Mutations in a nanobody designed against a DUF6894 domain-containing protein

The target, a DUF6894 domain-containing protein from an Alphaproteobacteria bacterium: MRLVTAHMPRYYFNLRGRDALLQDEHGIPLPDGESAWYQAVRSAREVIRADLQIGIGWDGQAIEIIDESGIRIDEVPLHEVAQVFL

The starting nanobody, numbered sequentially along its chain: QVQLVESGGGLVQAGGSLRLSCAASGNNSKRYIMGWYRQTPGSQRELVATILMLYNDNAGNTNYVDSVKGRFTISGDNAKNTVYLQMSSLKPEDTAVYYCNLFQKDSSSRRYDQYWGQGTQVTVSS

The predicted pose of the binder on its target:
């Protein structure tokens, strides 16, 4: 007998920088890739807020969304999210 | 061209409640984020709450600024492209102009777009 419980795939959110990739070793269980995209936008906003005092540009930086098979399914460029705050 | 129309603002006593609404027209991408921001004179606008718009029931796909958690609830009606902010236990510091925002990635151009409403005033008196 197979018992189906709350099963949510795990997504990983890597920060791709200019010279390095900061990998997310933990991930977040989320119901689908659309929810992962929403989380990536939130994560990008937090990175932007943390970096405002440093004055570093975000060209080329992105949050990469990796599914539990290790496939990059989407990405959120930081400069695109930064434009939301004008 | 997306247009956002806010309503529901007004004057309310501290401890009271208001419900804001924002209707989007002009069609959006398959997925988009709607939300509420607020601003007082001389300050930058502050995020209040956001919600992922996909289905009629978006429970669990929300985000709030800490100062409103437990007091404000954002919800959406995807069939009407409308977002709501239920504000309870209102405080004088919640006094601001509240702006509706829509944020999306356009699937055709692969660029992000955002749109703002004209704002609705919320005033909380003691």
């Amino acid at each position: 007998m197979r018992l189906v419980t709350a099963h949510m795939p795990r997504y990983y959110f890597n920060l791709r920088g200019r010279d390095a990739l900061l990998q997310d070793e933990h991930g977040i269980p989320l119901p689908d890739g659309e929810s992962a995209w929403y989380q990536a936008v939130r994560s990008a906003r937090e990175v932007i807020r943390a970096d405002l005092q440093i004055g570093i540009g975000w060209d080329g930086q992105a949050i990469e969304i990796i599914d539990e098979s290790g496939i990059r399914i989407d990405e959120v460029p930081l400069h695109e999210v930064a434009q939301v705050f004008l | 061209q997306v247009q956002l129309v806010e309503s529901g603002g007004g004057l309310v006593q501290a401890g009271g409640s208001l419900r804001l609404s924002c209707a989007a027209s002009g069609n959006n991408s398959k997925r988009y984020i709607m939300g509420w921001y607020r601003q007082t004179p001389g300050s930058q606008r502050e995020l209040v709450a956001t919600i992922l718009m996909l289905y009629n029931d978006n429970a669990g796909n929300t985000n709030y600024v800490d100062s409103v958690k437990g007091r404000f609830t954002i919800s959406g009606d995807n069939a009407k492209n409308t977002v709501y902010l239920q504000m309870s236990s209102l405080k004088p510091e919640d006094t601001a102009v509240y702006y509706c925002n829509l944020f999306q990635k356009d699937s055709s151009s692969r660029r992000y777009d955002q749109y703002w409403g004209q704002g609705t005033q919320v005033t909380v008196s003691s």

All structures and changes in binding described here are a computational model's predictions, not experimental observations.

The first trial put lysine in place of the binder's Arg111 and proline in place of Tyr112, both in CDR3. Predicted binding was greatly reduced. Arg111 had only grazed the target's Glu80, whereas Tyr112 had packed against Trp37 and Glu80 and hydrogen-bonded to both. The variant could not be placed reliably on the target. Proline lacks both an aromatic ring and a backbone NH, making it the likelier cause, though the mutations were not separated.

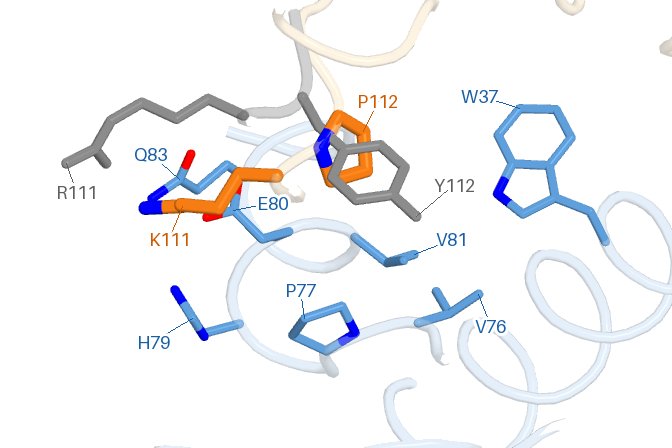
Lys111 and Pro112 overlaid on the earlier pose near Trp37 and Glu80, with old side chains gray, new ones orange and target residues blue. Each close-up shows one of several predicted models, with close polar atoms joined by dashes; the text goes by what most predictions agree on, which may be fewer bonds.

The second trial paired tyrosine in place of Arg31, in CDR1, with lysine in place of Arg111. The variant was far less likely to bind, by the model. Arg31 had rested against the target's Glu34 and Trp37 and formed a salt bridge with Asp74. Neutral tyrosine cannot make that bridge, which may explain why no dependable pose emerged, but the lysine could also have contributed.

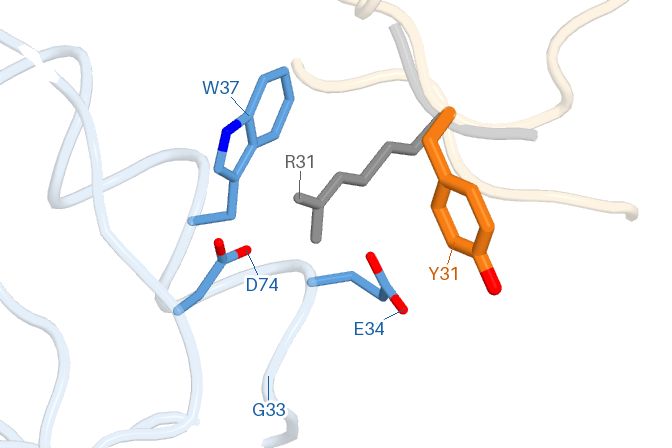
Tyr31 overlaid on the earlier pose, beside the target's Glu34, Trp37 and Asp74.

With methionine in place of Phe103, in CDR3, the third trial underperformed badly in silico. The phenylalanine had lain against the target's Trp37, Val41 and Val84, spanning two helical segments, and without it the model settled on no clear pose. Methionine is hydrophobic but flexible, so this patch probably needed the shape of a flat, rigid ring.

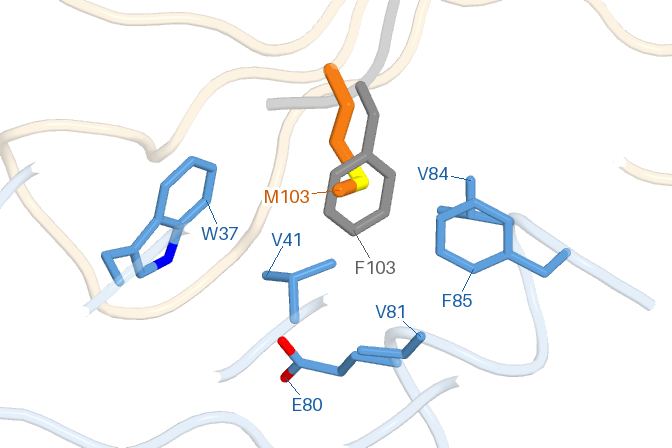
Methionine in place of Phe103, among the target's Trp37, Val41 and Val84.

The fourth trial placed valine at Tyr112 and isoleucine at Gln114, and predicted binding fell sharply. Gln114 had packed on the target's Val84 and hydrogen-bonded to the backbone of Gln83 and Val84. Neither new side chain can form hydrogen bonds, and valine has little of tyrosine's reach toward Trp37. Either loss might account for the uncertain placement that followed.

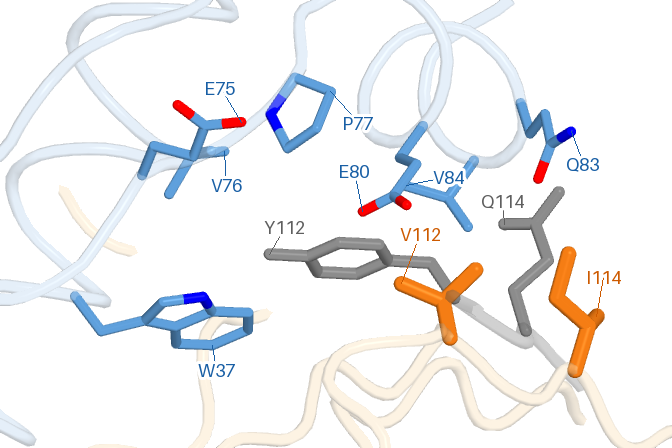
Val112 and Ile114 with the target's Trp37, Glu80, Gln83 and Val84.

In the fifth trial, leucine in place of Arg31 and valine in place of Ile33 made the nanobody much less likely to bind, by the model. Ile33 had nestled against Trp37, Tyr38 and Val41 on one target helix. Valine shortened that hydrophobic side chain while leucine removed the charge facing Asp74. No credible pose remained to show which mattered more.

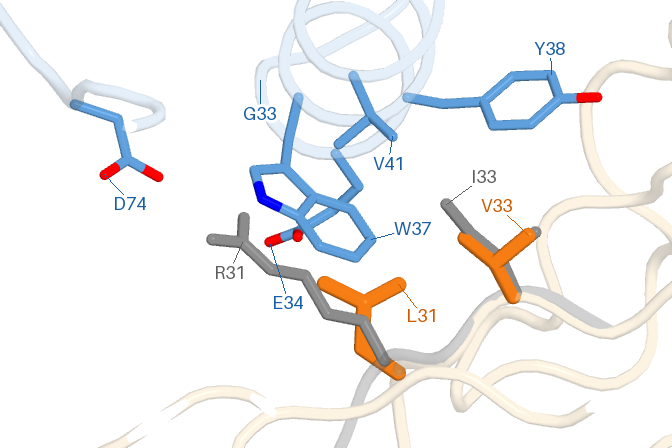
Leu31 and Val33 overlaid on the earlier pose, near the target's Trp37, Tyr38, Val41 and Asp74.

Glutamate in place of Phe103 and serine in place of Tyr112 made up the sixth trial, which greatly underperformed in silico. Both aromatic rings that had met the target's Trp37 were gone, and the model could not position the binder with confidence. An acid was probably a poor match for a hydrophobic patch near the target's Glu80, and serine offered little surface for packing.

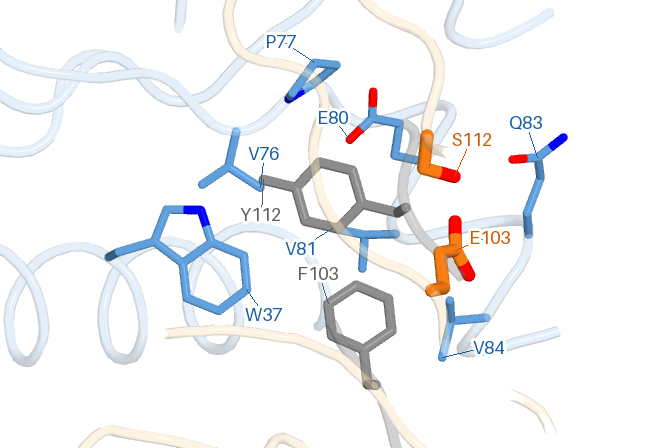
Glu103 and Ser112 near the target's Trp37, Glu80 and Val84.

The seventh trial tested arginine in place of Tyr112 alone. Predicted binding was strongly reduced. Arginine could in principle have paired with the target's Glu80, yet no reliable complex formed. A complementary charge apparently could not replace tyrosine's combination of ring packing and a hydrogen bond to Trp37.

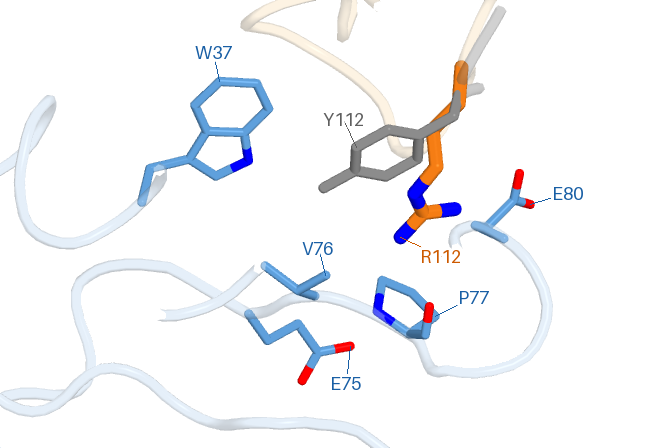
Arg112 overlaid on the earlier pose, beside the target's Trp37, Pro77 and Glu80.

For the eighth trial, valine went in place of Leu52, in CDR2, and the result was far less likely to bind, by the model. Leucine had touched the target's Glu34, Trp37 and Tyr38, while the valine variant had no well-defined pose. The shorter side chain, branched close to the backbone, may have been unable to reach the helix.

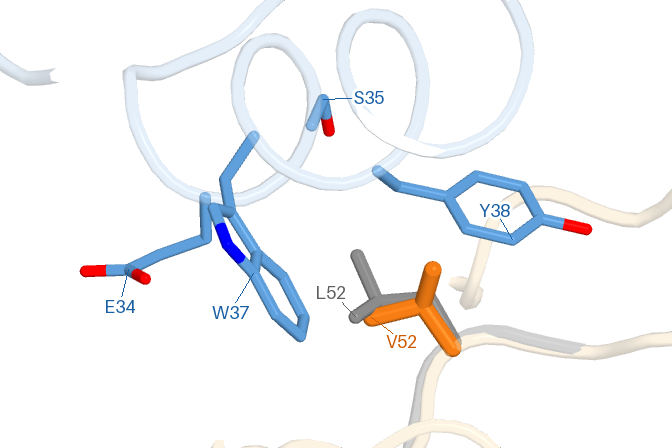
Val52 overlaid on the earlier pose, facing the target's Glu34, Trp37 and Tyr38.

The ninth trial combined leucine in place of Phe103 with tryptophan in place of Tyr112. It underperformed in silico by a wide margin. Both positions around the target's Trp37 stayed hydrophobic, but one lost its ring and the other traded a hydroxyl for bulk. The lack of a trustworthy pose suggested that shape mattered at one or both.

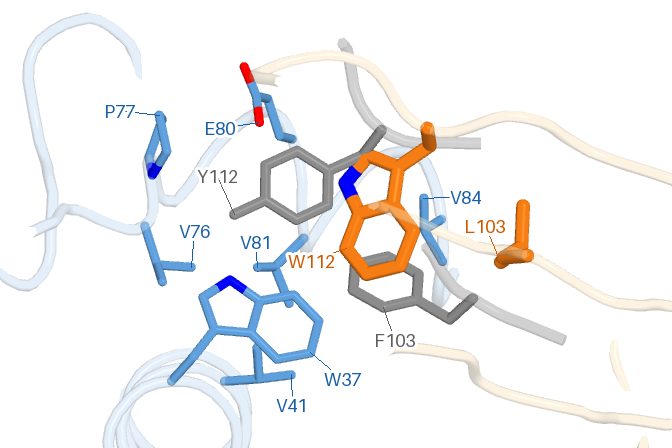
Leu103 and Trp112 with the target's Trp37, Val41, Glu80 and Val84.

In the tenth trial, tyrosine in place of Arg31 was the only mutation, and predicted binding dropped steeply. The model again failed to place the binder, so this change was damaging even without the second trial's Lys111. With the target's Glu34 and Asp74 both close by, the position probably depended on a positive charge.

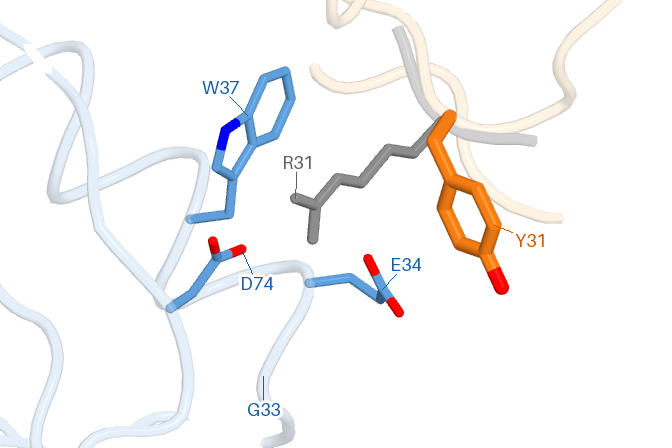
The single Tyr31 mutation overlaid on the earlier pose, near the target's Glu34, Trp37 and Asp74.

The eleventh trial brought proline in place of Thr50, in CDR2, together with arginine in place of Tyr112. The pair was much less likely to bind, by the model. Thr50 had hydrogen-bonded to the target's Tyr38 through backbone and side chain, and proline has no donor in either. Since Arg112 alone had already left the pose unresolved, the same result here said little about position 50.

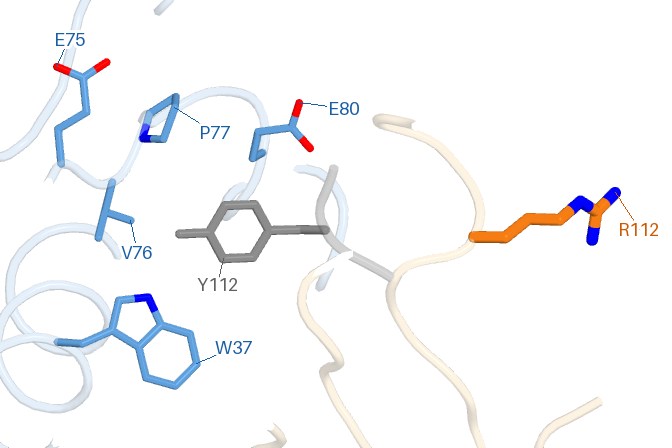
Arg112 overlaid on the earlier pose, with the target's Trp37, Glu75 and Glu80.

The twelfth trial put serine in place of Tyr55, in CDR2. Predicted binding was improved, and this variant replaced the starting sequence as the working design. Neither residue made a lasting contact with the target, and the binder's neighboring Leu54 lost its packing on the target's Glu34. The contacts therefore did not explain the gain, though a smaller side chain may have let the loop settle more easily.

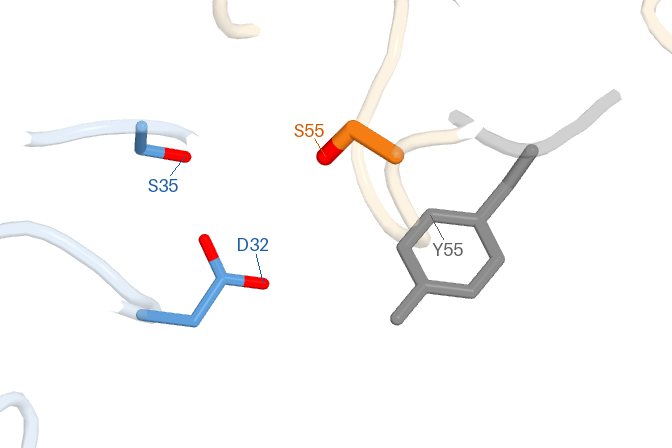
Serine in place of Tyr55 near the target's Asp32 and Ser35, with the old binder overlaid on the new pose.

The thirteenth trial added tyrosine in place of Leu52 and asparagine in place of Gln114. It outperformed the working design in silico, and both mutations were carried forward with Ser55. Where leucine had met the target's Glu34, Trp37 and Tyr38, tyrosine lay against Tyr38 and Arg42, partners well suited to an aromatic ring. The shorter Asn114 still packed on Val84 but lost the hydrogen bond to its backbone.

The binder also shifted on the target. Its Lys30 now packed on Glu34, and the backbones of Lys30 and Tyr32 took up hydrogen bonds to the target's Tyr38 as Thr50 gave them up. The framework's Asn61 lost its bond to the target's Ser35. The gain may have come from this new seating, and neither mutation could be credited alone.

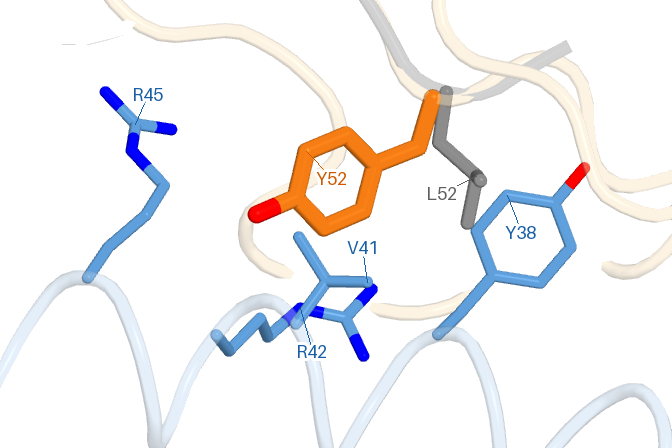
Tyrosine in place of Leu52 beside the target's Tyr38, Val41, Arg42 and Arg45, with the old binder overlaid on the new pose.

With tyrosine in place of Gln104, in CDR3, the fourteenth trial left predicted binding far below that of the working design. Gln104 had made no consistent target contact, so no lost interaction explained why the pose became uncertain. A bulky ring between the binder's Phe103 and Lys105 may have disturbed the loop that presented them.

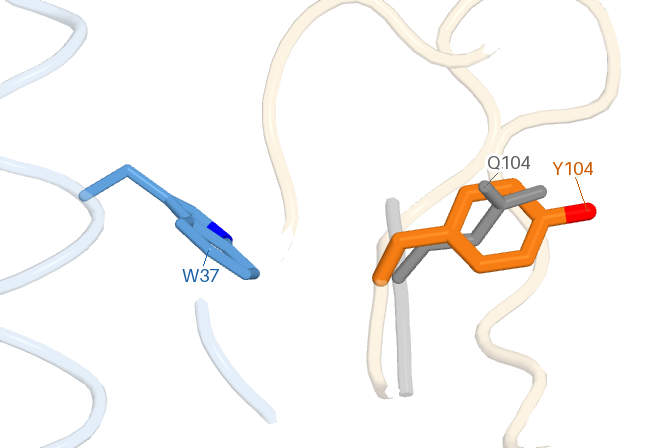
Tyrosine in place of Gln104, with the target's Trp37.

The fifteenth trial used tyrosine in place of both Arg31 and Gln104, and it fell far short of the working design in silico. Arg31 had kept its salt bridge to the target's Asp74 and its packing on Glu34 and Trp37 through the shift. Each mutation had been damaging separately, and together they again gave no convincing pose.

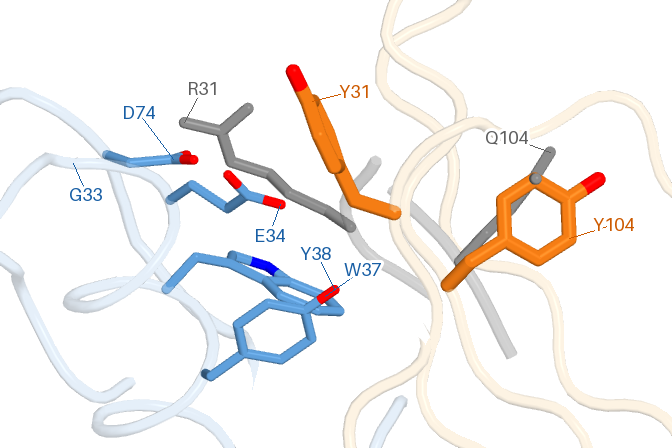
Tyr31 and Tyr104 near the target's Glu34, Trp37, Tyr38 and Asp74.

In the sixteenth trial, glutamine in place of Tyr112 greatly reduced predicted binding. In the working design, the tyrosine had packed on the target's Trp37, Pro77 and Glu80 and hydrogen-bonded to Trp37 and the backbone of Glu75. Glutamine still touched Trp37 and formed hydrogen bonds with Glu80, but lost the rest. Elsewhere, the binder's Phe103 gained packing on Val41, while Lys30 parted from Glu34 and Asn61 lost a bond to Arg42. The new polar contacts apparently could not make up for the ring and its hydroxyl.

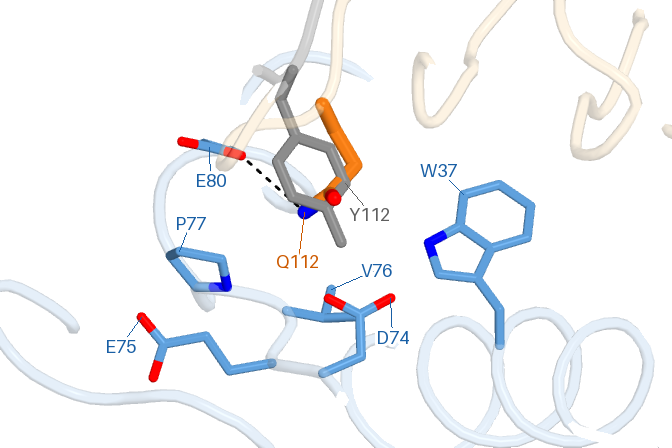
Glutamine in place of Tyr112, among the target's Trp37, Glu75, Pro77 and Glu80.

The best design overall came from the thirteenth trial and carried Tyr52, Ser55 and Asn114. Its predicted binding was greatly improved over the start, although the model was only moderately confident of the interface.

Its sequence: QVQLVESGGGLVQAGGSLRLSCAASGNNSKRYIMGWYRQTPGSQRELVATIYMLSNDNAGNTNYVDSVKGRFTISGDNAKNTVYLQMSSLKPEDTAVYYCNLFQKDSSSRRYDNYWGQGTQVTVSS

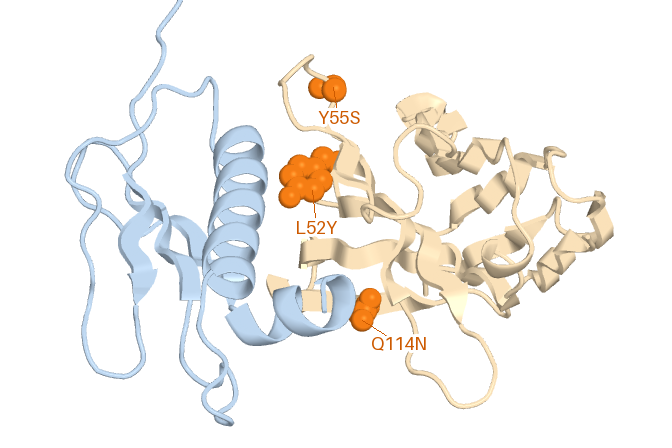
The final complex, with the target pale blue, the binder pale orange and side chains that differ from the start as orange spheres.

The predictions favored a binder built around the target's Trp37. Phenylalanine at binder position 103 covered that residue along with Glu80, Val81 and Val84, and tyrosine at 112 supplied both a ring and hydrogen bonds toward Trp37 and the Glu75 backbone. Arginine at 31 was favored opposite Asp74, which also formed a salt bridge with the binder's Lys105. Ile33 gave hydrophobic cover to the target's Trp37, Tyr38 and Val41, although it was never changed alone. Position 52 appeared to need a side chain long enough to reach Tyr38, and tyrosine there, paired with asparagine at 114, did best. Serine was preferred to tyrosine at 55.

The predictions disfavored replacing Phe103 or Tyr112, even with chemically plausible substitutes, as well as removing the charge at 31, shortening 52 to valine or placing tyrosine at 104. Positions 55 and 104 showed that residues without steady target contacts could still move predicted binding in either direction.